The starting design is a nanobody modelled against a plasmid stabilization system protein from Hyphomicrobiales.

Target sequence: MPYRVLFAEDAERDIEDLYRFIAGRDGTETAERILKEIETACADLEEFPARGNIPKELESIGLAEYRELHHKPWRMIYRIMGTDVVVYCVVDGRRDMQTFLERRLIR

Starting nanobody: QLQLVESGGGLVQAGGSMRLSCAASGFTFSLEMGWHRQAPGKQRELVAKIYNGRTYYDDSVKGRFTISRDNTKNTVYLQMNSLKVEDTAVYYCAAIRYRYGGESEYWGQGTQVTVSS

The two are predicted to dock like this:
């Protein structure tokens, strides 16, 4: 039985923000296409949940339970939780990822 | 916020074909979309669903119906071939967003499909 890929509230907000940003800059059709590409990349985790690498920013502080996928320039940070794969972040990887991930995932 | 609008229903002769459309407006990320139908005096039943290219069909429609999704128009289609009188029903578009900690369910108004012999 394949894993189920779910999006946490913060990741859902990330994706909504991404949609609005791209739609405002490049139009709604482009925004829908890019979001579909991200969704498709995440859906692969239903069969191969461990294929993502451990983000260097989180490994360096001992948080090895998180993994990531890339869809340039976006990074999708997720965690395997039983038979669920939960995506916690969808963010532009060109930002200060260390500070962002510490603030988002360490509370 | 998310709205589903069906179209394409009507009257068709047995053995014929019909294509239903369901247009989604609003935020459509991570939606499982599909079709249910309800014949008079019967409970609503799942017909077909699609999520990230994966499809499911009820045994009664396998080989005759095809579900597809056009992401550029946020529209899901149900191509119904080799229609039978027992396919007569109101067909509802439905969508489910699976979230960590819950799910949201959305329904269209329904479109009548009538198959005459």
């Amino acid at each position: 039985m394949p894993y189920r890929v779910l999006f946490a509230e913060d990741a859902e907000r990330d994706i909504e923000d991404l949609y609005r940003f791209i739609a405002g800059r490049d139009g709604t059709e482009t925004a829908e296409r890019i979001l579909k590409e991200i969704e498709t990349a995440c859906a692969d985790l239903e069969e191969f949940p461990a294929r993502g690498n451990i983000p260097k920013e989180l490994e360096s502080i001992g948080l090895a339970e998180y993994r990531e996928l890339h869809h340039k320039p976006w990074r999708m940070i997720y965690r395997i939780m039983g038979t669920d794969v939960v995506v916690y972040c969808v963010v532009d990887g060109r930002r200060d990822m260390q500070t962002f991930l510490e603030r988002r995932l360490i509370r | 916020q998310l709205q589903l609008v069906e179209s394409g229903g009507g009257l068709v002769q047995a053995g014929g074909s019909m294509r239903l459309s369901c247009a989604a407006s609003g935020f459509t990320f991570s939606l499982e979309m599909g079709w249910h139908r309800q014949a008079p005096g019967k409970q609503r039943e799942l017909v077909a669903k699609i999520y990230n290219g994966r499809t499911y069909y009820d045994d009664s429609v396998k080989g005759r119906f095809t579900i597809s999704r056009d992401n550029t128009k946020n529209t899901v289609y149900l191509q119904m071939n080799s229609l039978k009188v027992e396919d007569t029903a109101v067909y509802y578009c439905a969508a489910i967003r699976y979230r960590y900690g819950g799910e949201s369910e959305y329904w269209g108004q329904g479109t009548q499909v009538t198959v005459s012999s």

All structures and outcomes here are predictions from a model, and real binding may differ. Residues are numbered sequentially along each chain, not by an antibody scheme.

The nanobody's CDR1 loop lies across the target's helices: F27 rests on target I15 and E16, while F29 nestles among target F7, I15, L35, I38 and E39. In CDR2, R54 forms a salt bridge with target E46. In CDR3, R99 pairs with target E12, and Y100 covers the target's strand residues L6, M81 and V86 while hydrogen-bonding, backbone to backbone, with target F7. Each variant makes swaps in the parent, the best nanobody so far.

What does Y51N/R54Y/R99T do? Predicted binding is reduced, so the parent stays. The swaps remove the arginines that pair with target E46 and E12, a plausible cost. However, the variant's pose is uncertain, and no single swap can be blamed.

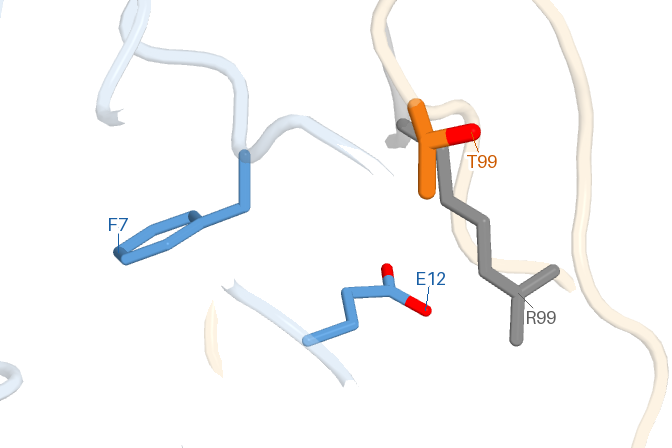
R99T beside target F7 and E12, with the old side chain gray, the new one orange and target residues blue. Here and below, any dashes link polar atoms that lie close in one sampled model; some don't hold up in repeat predictions, and the text doesn't count them.

How does Y51R fare? It scores about level with the parent and is not kept. Y51 only grazes target V5, E39 and E46. An arginine might suit those acids, but no reliable pose shows it reaching them.

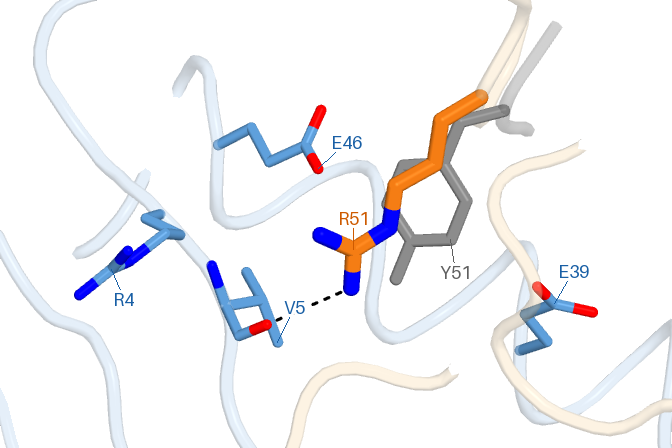
Y51R with target R4, V5, E39 and E46.

What about Y51N alone? Predicted binding is essentially unchanged, and the parent stands. The shorter asparagine makes no lasting contact, and the binder's R54 loses its salt bridge to target E46, suggesting that this pairing is dispensable.

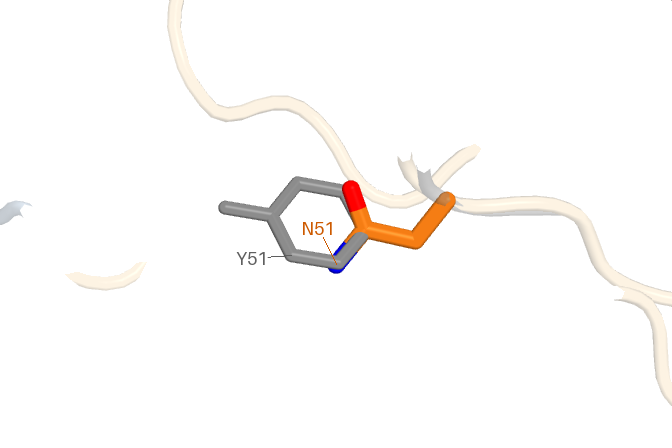
Y51N, with the old binder laid onto the new pose and no target residue close enough to draw.

What happens with F29D/R54K/Y100I? The variant comes out behind in the prediction and is dropped. Its placement is unclear, but aspartate would put a charge in the largely hydrophobic patch that F29 fills, and isoleucine lacks Y100's broad ring. Either could contribute.

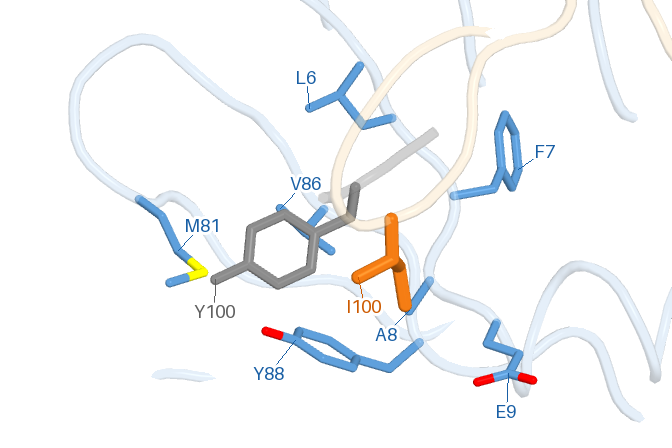
Y100I, laid onto the parent's pose, with target L6, F7, M81, V86 and Y88.

Does R54K matter by itself? It makes little predicted difference and is left aside. Lysine keeps the charge that pairs with target E46, although the pose is too uncertain to confirm a bridge. This points toward F29D or Y100I as the source of the previous loss.

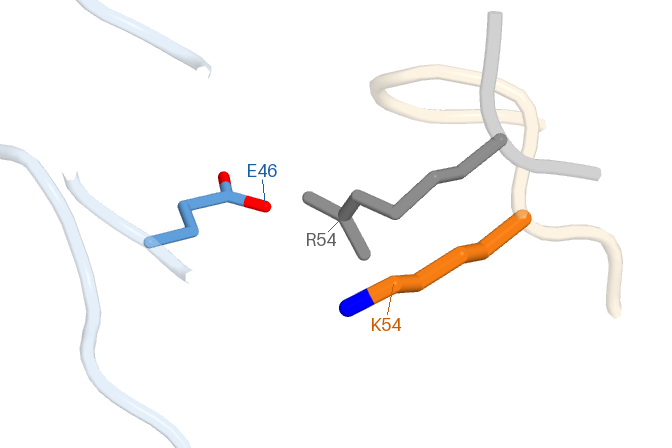
R54K beside target E46.

How does Y51R/Y100L compare? It roughly ties in the prediction, so the parent remains. Leucine may replace some of tyrosine's hydrophobic contact with target L6, M81 and V86, though the model cannot place this variant reliably.

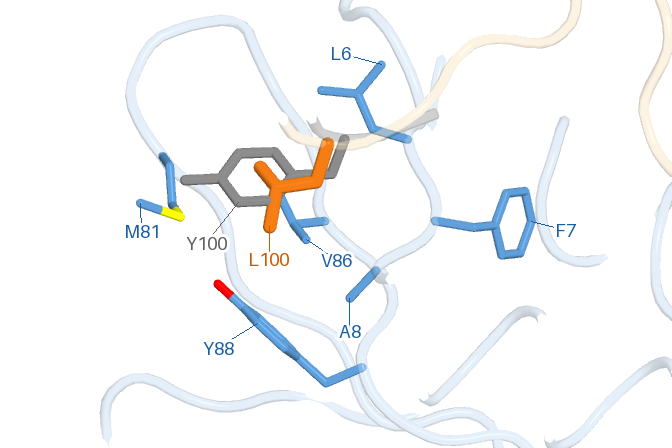
Y100L with target L6, F7, A8, M81, V86 and Y88.

What comes of Y98M/R99Y? It is predicted to bind more weakly and is discarded. Y98 only brushes target R4, L6 and F7, whereas R99 has a salt bridge to target E12 that tyrosine cannot make. Paired swaps and an unsettled pose leave the cause open.

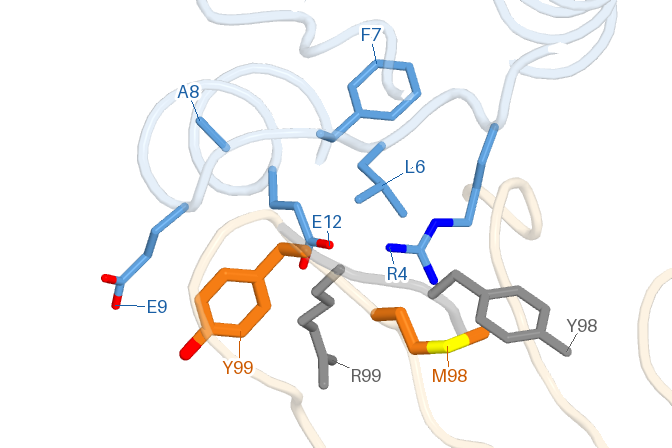
Y98M and R99Y with target R4, L6, F7, E9 and E12.

Where does S30G/Y100L/E105P land? It scores below the parent, which stays. The binder's S30 leans on target F7 and bonds through its backbone to target E39, while E105 in CDR3 has no stable contact. Since Y100L was tolerated earlier, glycine's flexibility or proline's rigidity may be disturbing the loops, but there is no dependable pose to check.

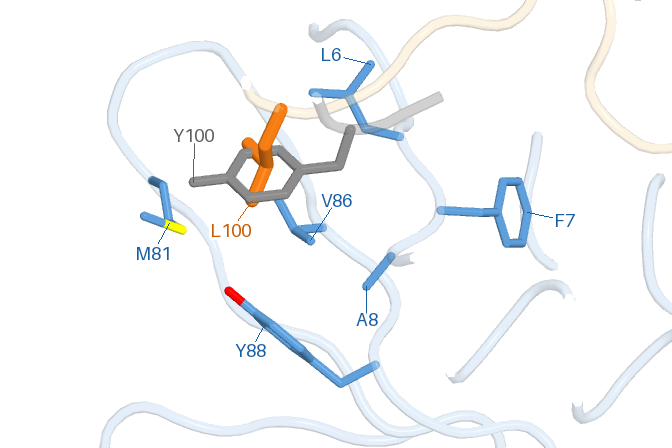
The Y100L swap of this variant, near target L6, F7, M81, V86 and Y88.

Does S104T have an effect? Predicted binding is about the same, and serine is retained. The variant's pose is unresolved, but the result fits a mild swap at a CDR3 position that does not steadily touch the target.

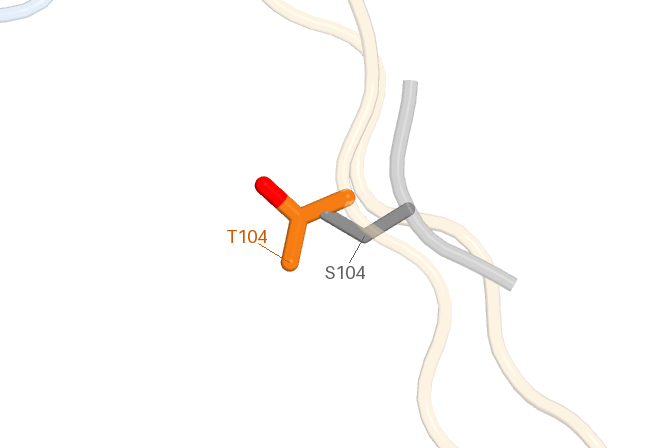
S104T, with no target residue near enough to be drawn.

How does F27R/F29Y/Y51R turn out? Predicted binding is reduced, and the parent is kept. Y51R alone was neutral, so suspicion falls on CDR1, where a charge and a hydroxyl would meet the hydrophobic surface around target I15. Without a trustworthy pose, this remains an inference.

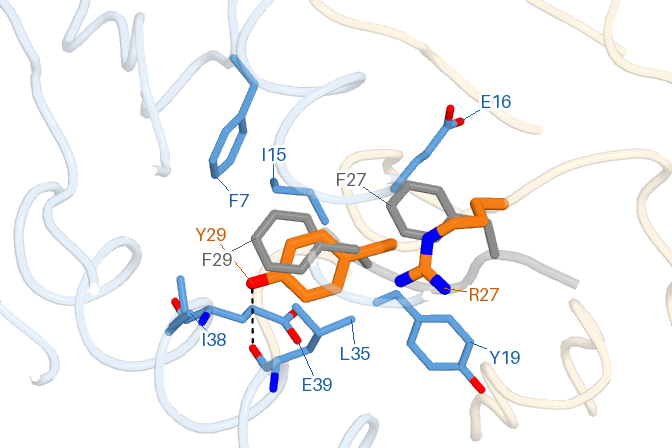
F27R and F29Y with target F7, I15, E16, Y19, L35, I38 and E39.

What if Y98F removes a hydroxyl from CDR3? The variant scores on a par with the parent and is not adopted. Tyrosine skims target R4, L6 and F7, and phenylalanine just as lightly skims target L6, F7 and E12. The hydroxyl appears to add little.

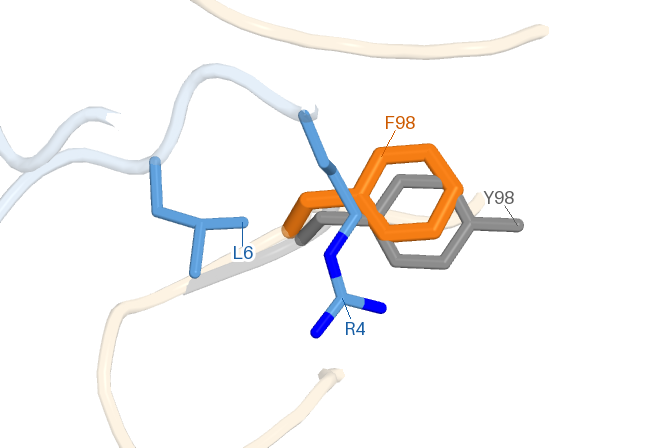
Y98F beside target R4 and L6.

What does R99F change? Predicted binding holds roughly steady, so arginine stays. Phenylalanine still lies against target E12, without the salt bridge. The nanobody shifts: its F27 trades target E16 for F7 and E39, and its F29 leaves target I15 and L35. Losing that bridge therefore seems insufficient to explain the Y98M/R99Y result.

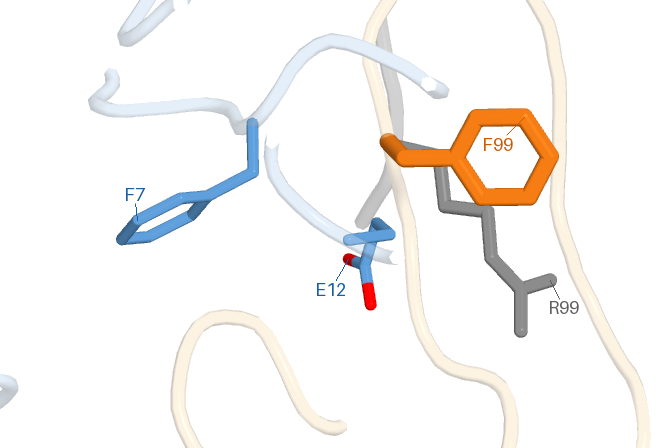
R99F beside target F7 and E12.

How does F27M perform? It comes out ahead in the prediction and becomes the parent. Methionine keeps the contacts with target I15 and E16 and also reaches target Y19 and L35, while the backbone of binder T28 gains a hydrogen bond to target E32. The flexible, nonpolar chain probably fits this helical surface more fully in this pose.

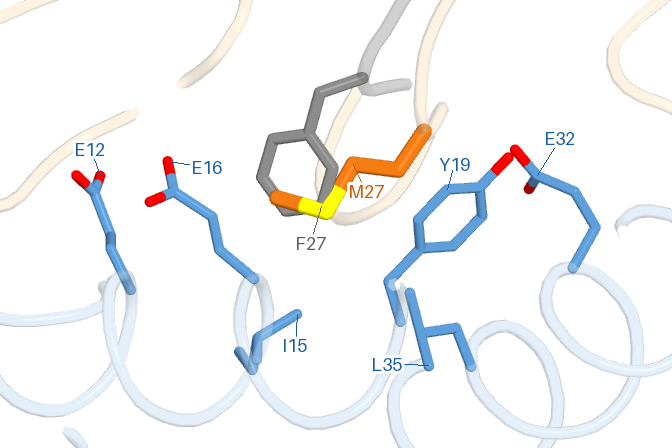
F27M with target I15, E16, Y19, E32 and L35.

What follows from L31H/Y51W/Y98R? Predicted binding is greatly improved, and all three swaps pass into the new parent. Each old side chain made only glancing contact. Now W51 spreads its large ring over target V5, F7, A43 and E46. R98 lies along target L6, hydrogen-bonds to the backbone of target V5 and F7, and forms a salt bridge with target E46, despite the like charge of target R4 nearby.

H31 makes no consistent contact, so W51 and R98 are the likely contributors, though neither is tested alone. The pose also moves, drawing the binder's M27 away from target L35.

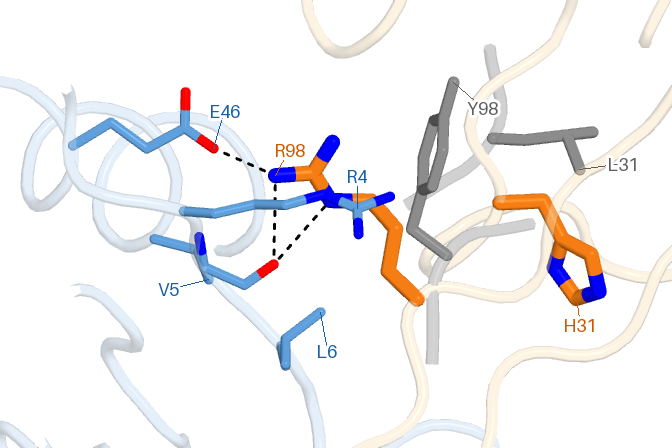
Y98R and L31H with target R4, V5, L6 and E46.

What happens when M27F/H31L restores two starting residues? The variant is predicted to bind more tightly and takes over as parent. M27 had lost steady contact in the shifted pose, whereas F27 covers target I15, E16, Y19 and L35. L31 just brushes target E39, to which the binder's S30 and W51 gain hydrogen bonds. The two swaps are not separated, but the preferred residue at position 27 may depend on how the rest of the nanobody sits.

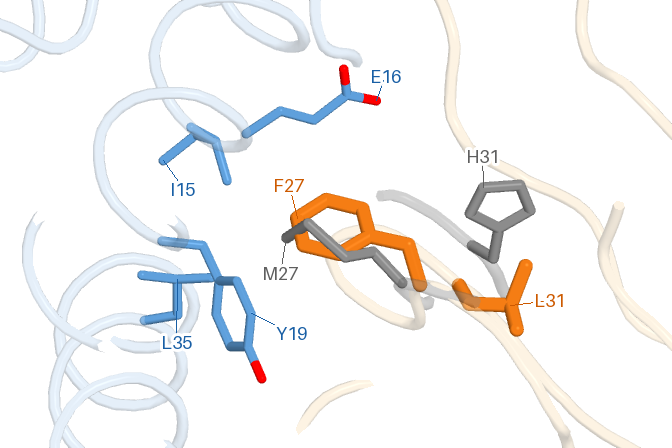
M27F and H31L with target I15, E16, Y19 and L35.

How does R98Y/Y100L do? It scores below the parent and is set aside. Y98 rests on target R4 and L6 but lacks arginine's salt bridge and backbone bonds. L100 touches target M81, D84 and V86, giving up target L6 and the backbone bond to target F7, and the nanobody shifts. Y100L was tolerated in an earlier setting, so losing R98 is plausibly the larger cost.

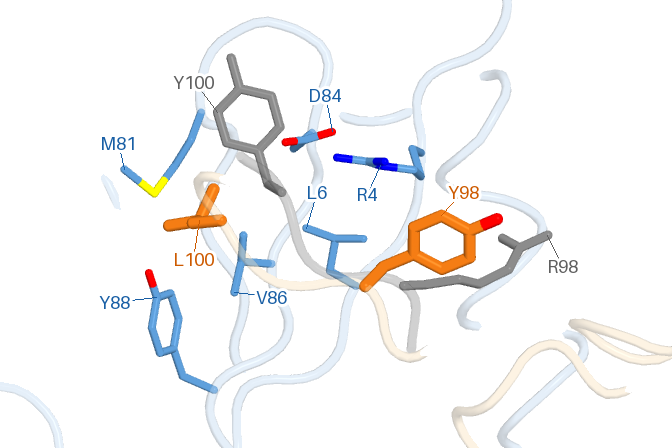
R98Y and Y100L, with the old binder laid onto the new pose, near target R4, L6, M81, D84 and V86.

The best design overall is the parent produced by M27F/H31L, which differs from the start only by Y51W/Y98R. Its predicted binding is far better than the starting nanobody's, and its interface is modelled with confidence.

Final nanobody: QLQLVESGGGLVQAGGSMRLSCAASGFTFSLEMGWHRQAPGKQRELVAKIWNGRTYYDDSVKGRFTISRDNTKNTVYLQMNSLKVEDTAVYYCAAIRRRYGGESEYWGQGTQVTVSS

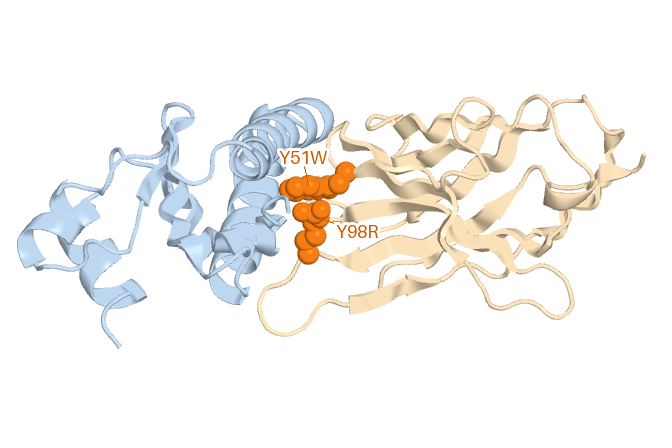
The whole final complex, with the target pale blue, the binder pale orange and the side chains that differ from the start as orange spheres.

What does this target want from a binder? The predictions favor hydrophobic side chains at binder positions 27 and 29, both phenylalanine in the final pose, against the helical patch around target I15 and L35. They favor tryptophan at 51, bridging strand and helix, together with arginine at 98, which engages the strand's backbone and target E46. Tyrosine at 100 covers target L6, M81 and V86 and adds another backbone bond to target F7.

The arginines at binder positions 54 and 99 pair with target acids, though each tolerated a single swap in the starting design. The predictions argue against combinations that make 27 and 29 polar or charged, put glycine at 30 with proline at 105, or strip the strand bonds from 98 and 100.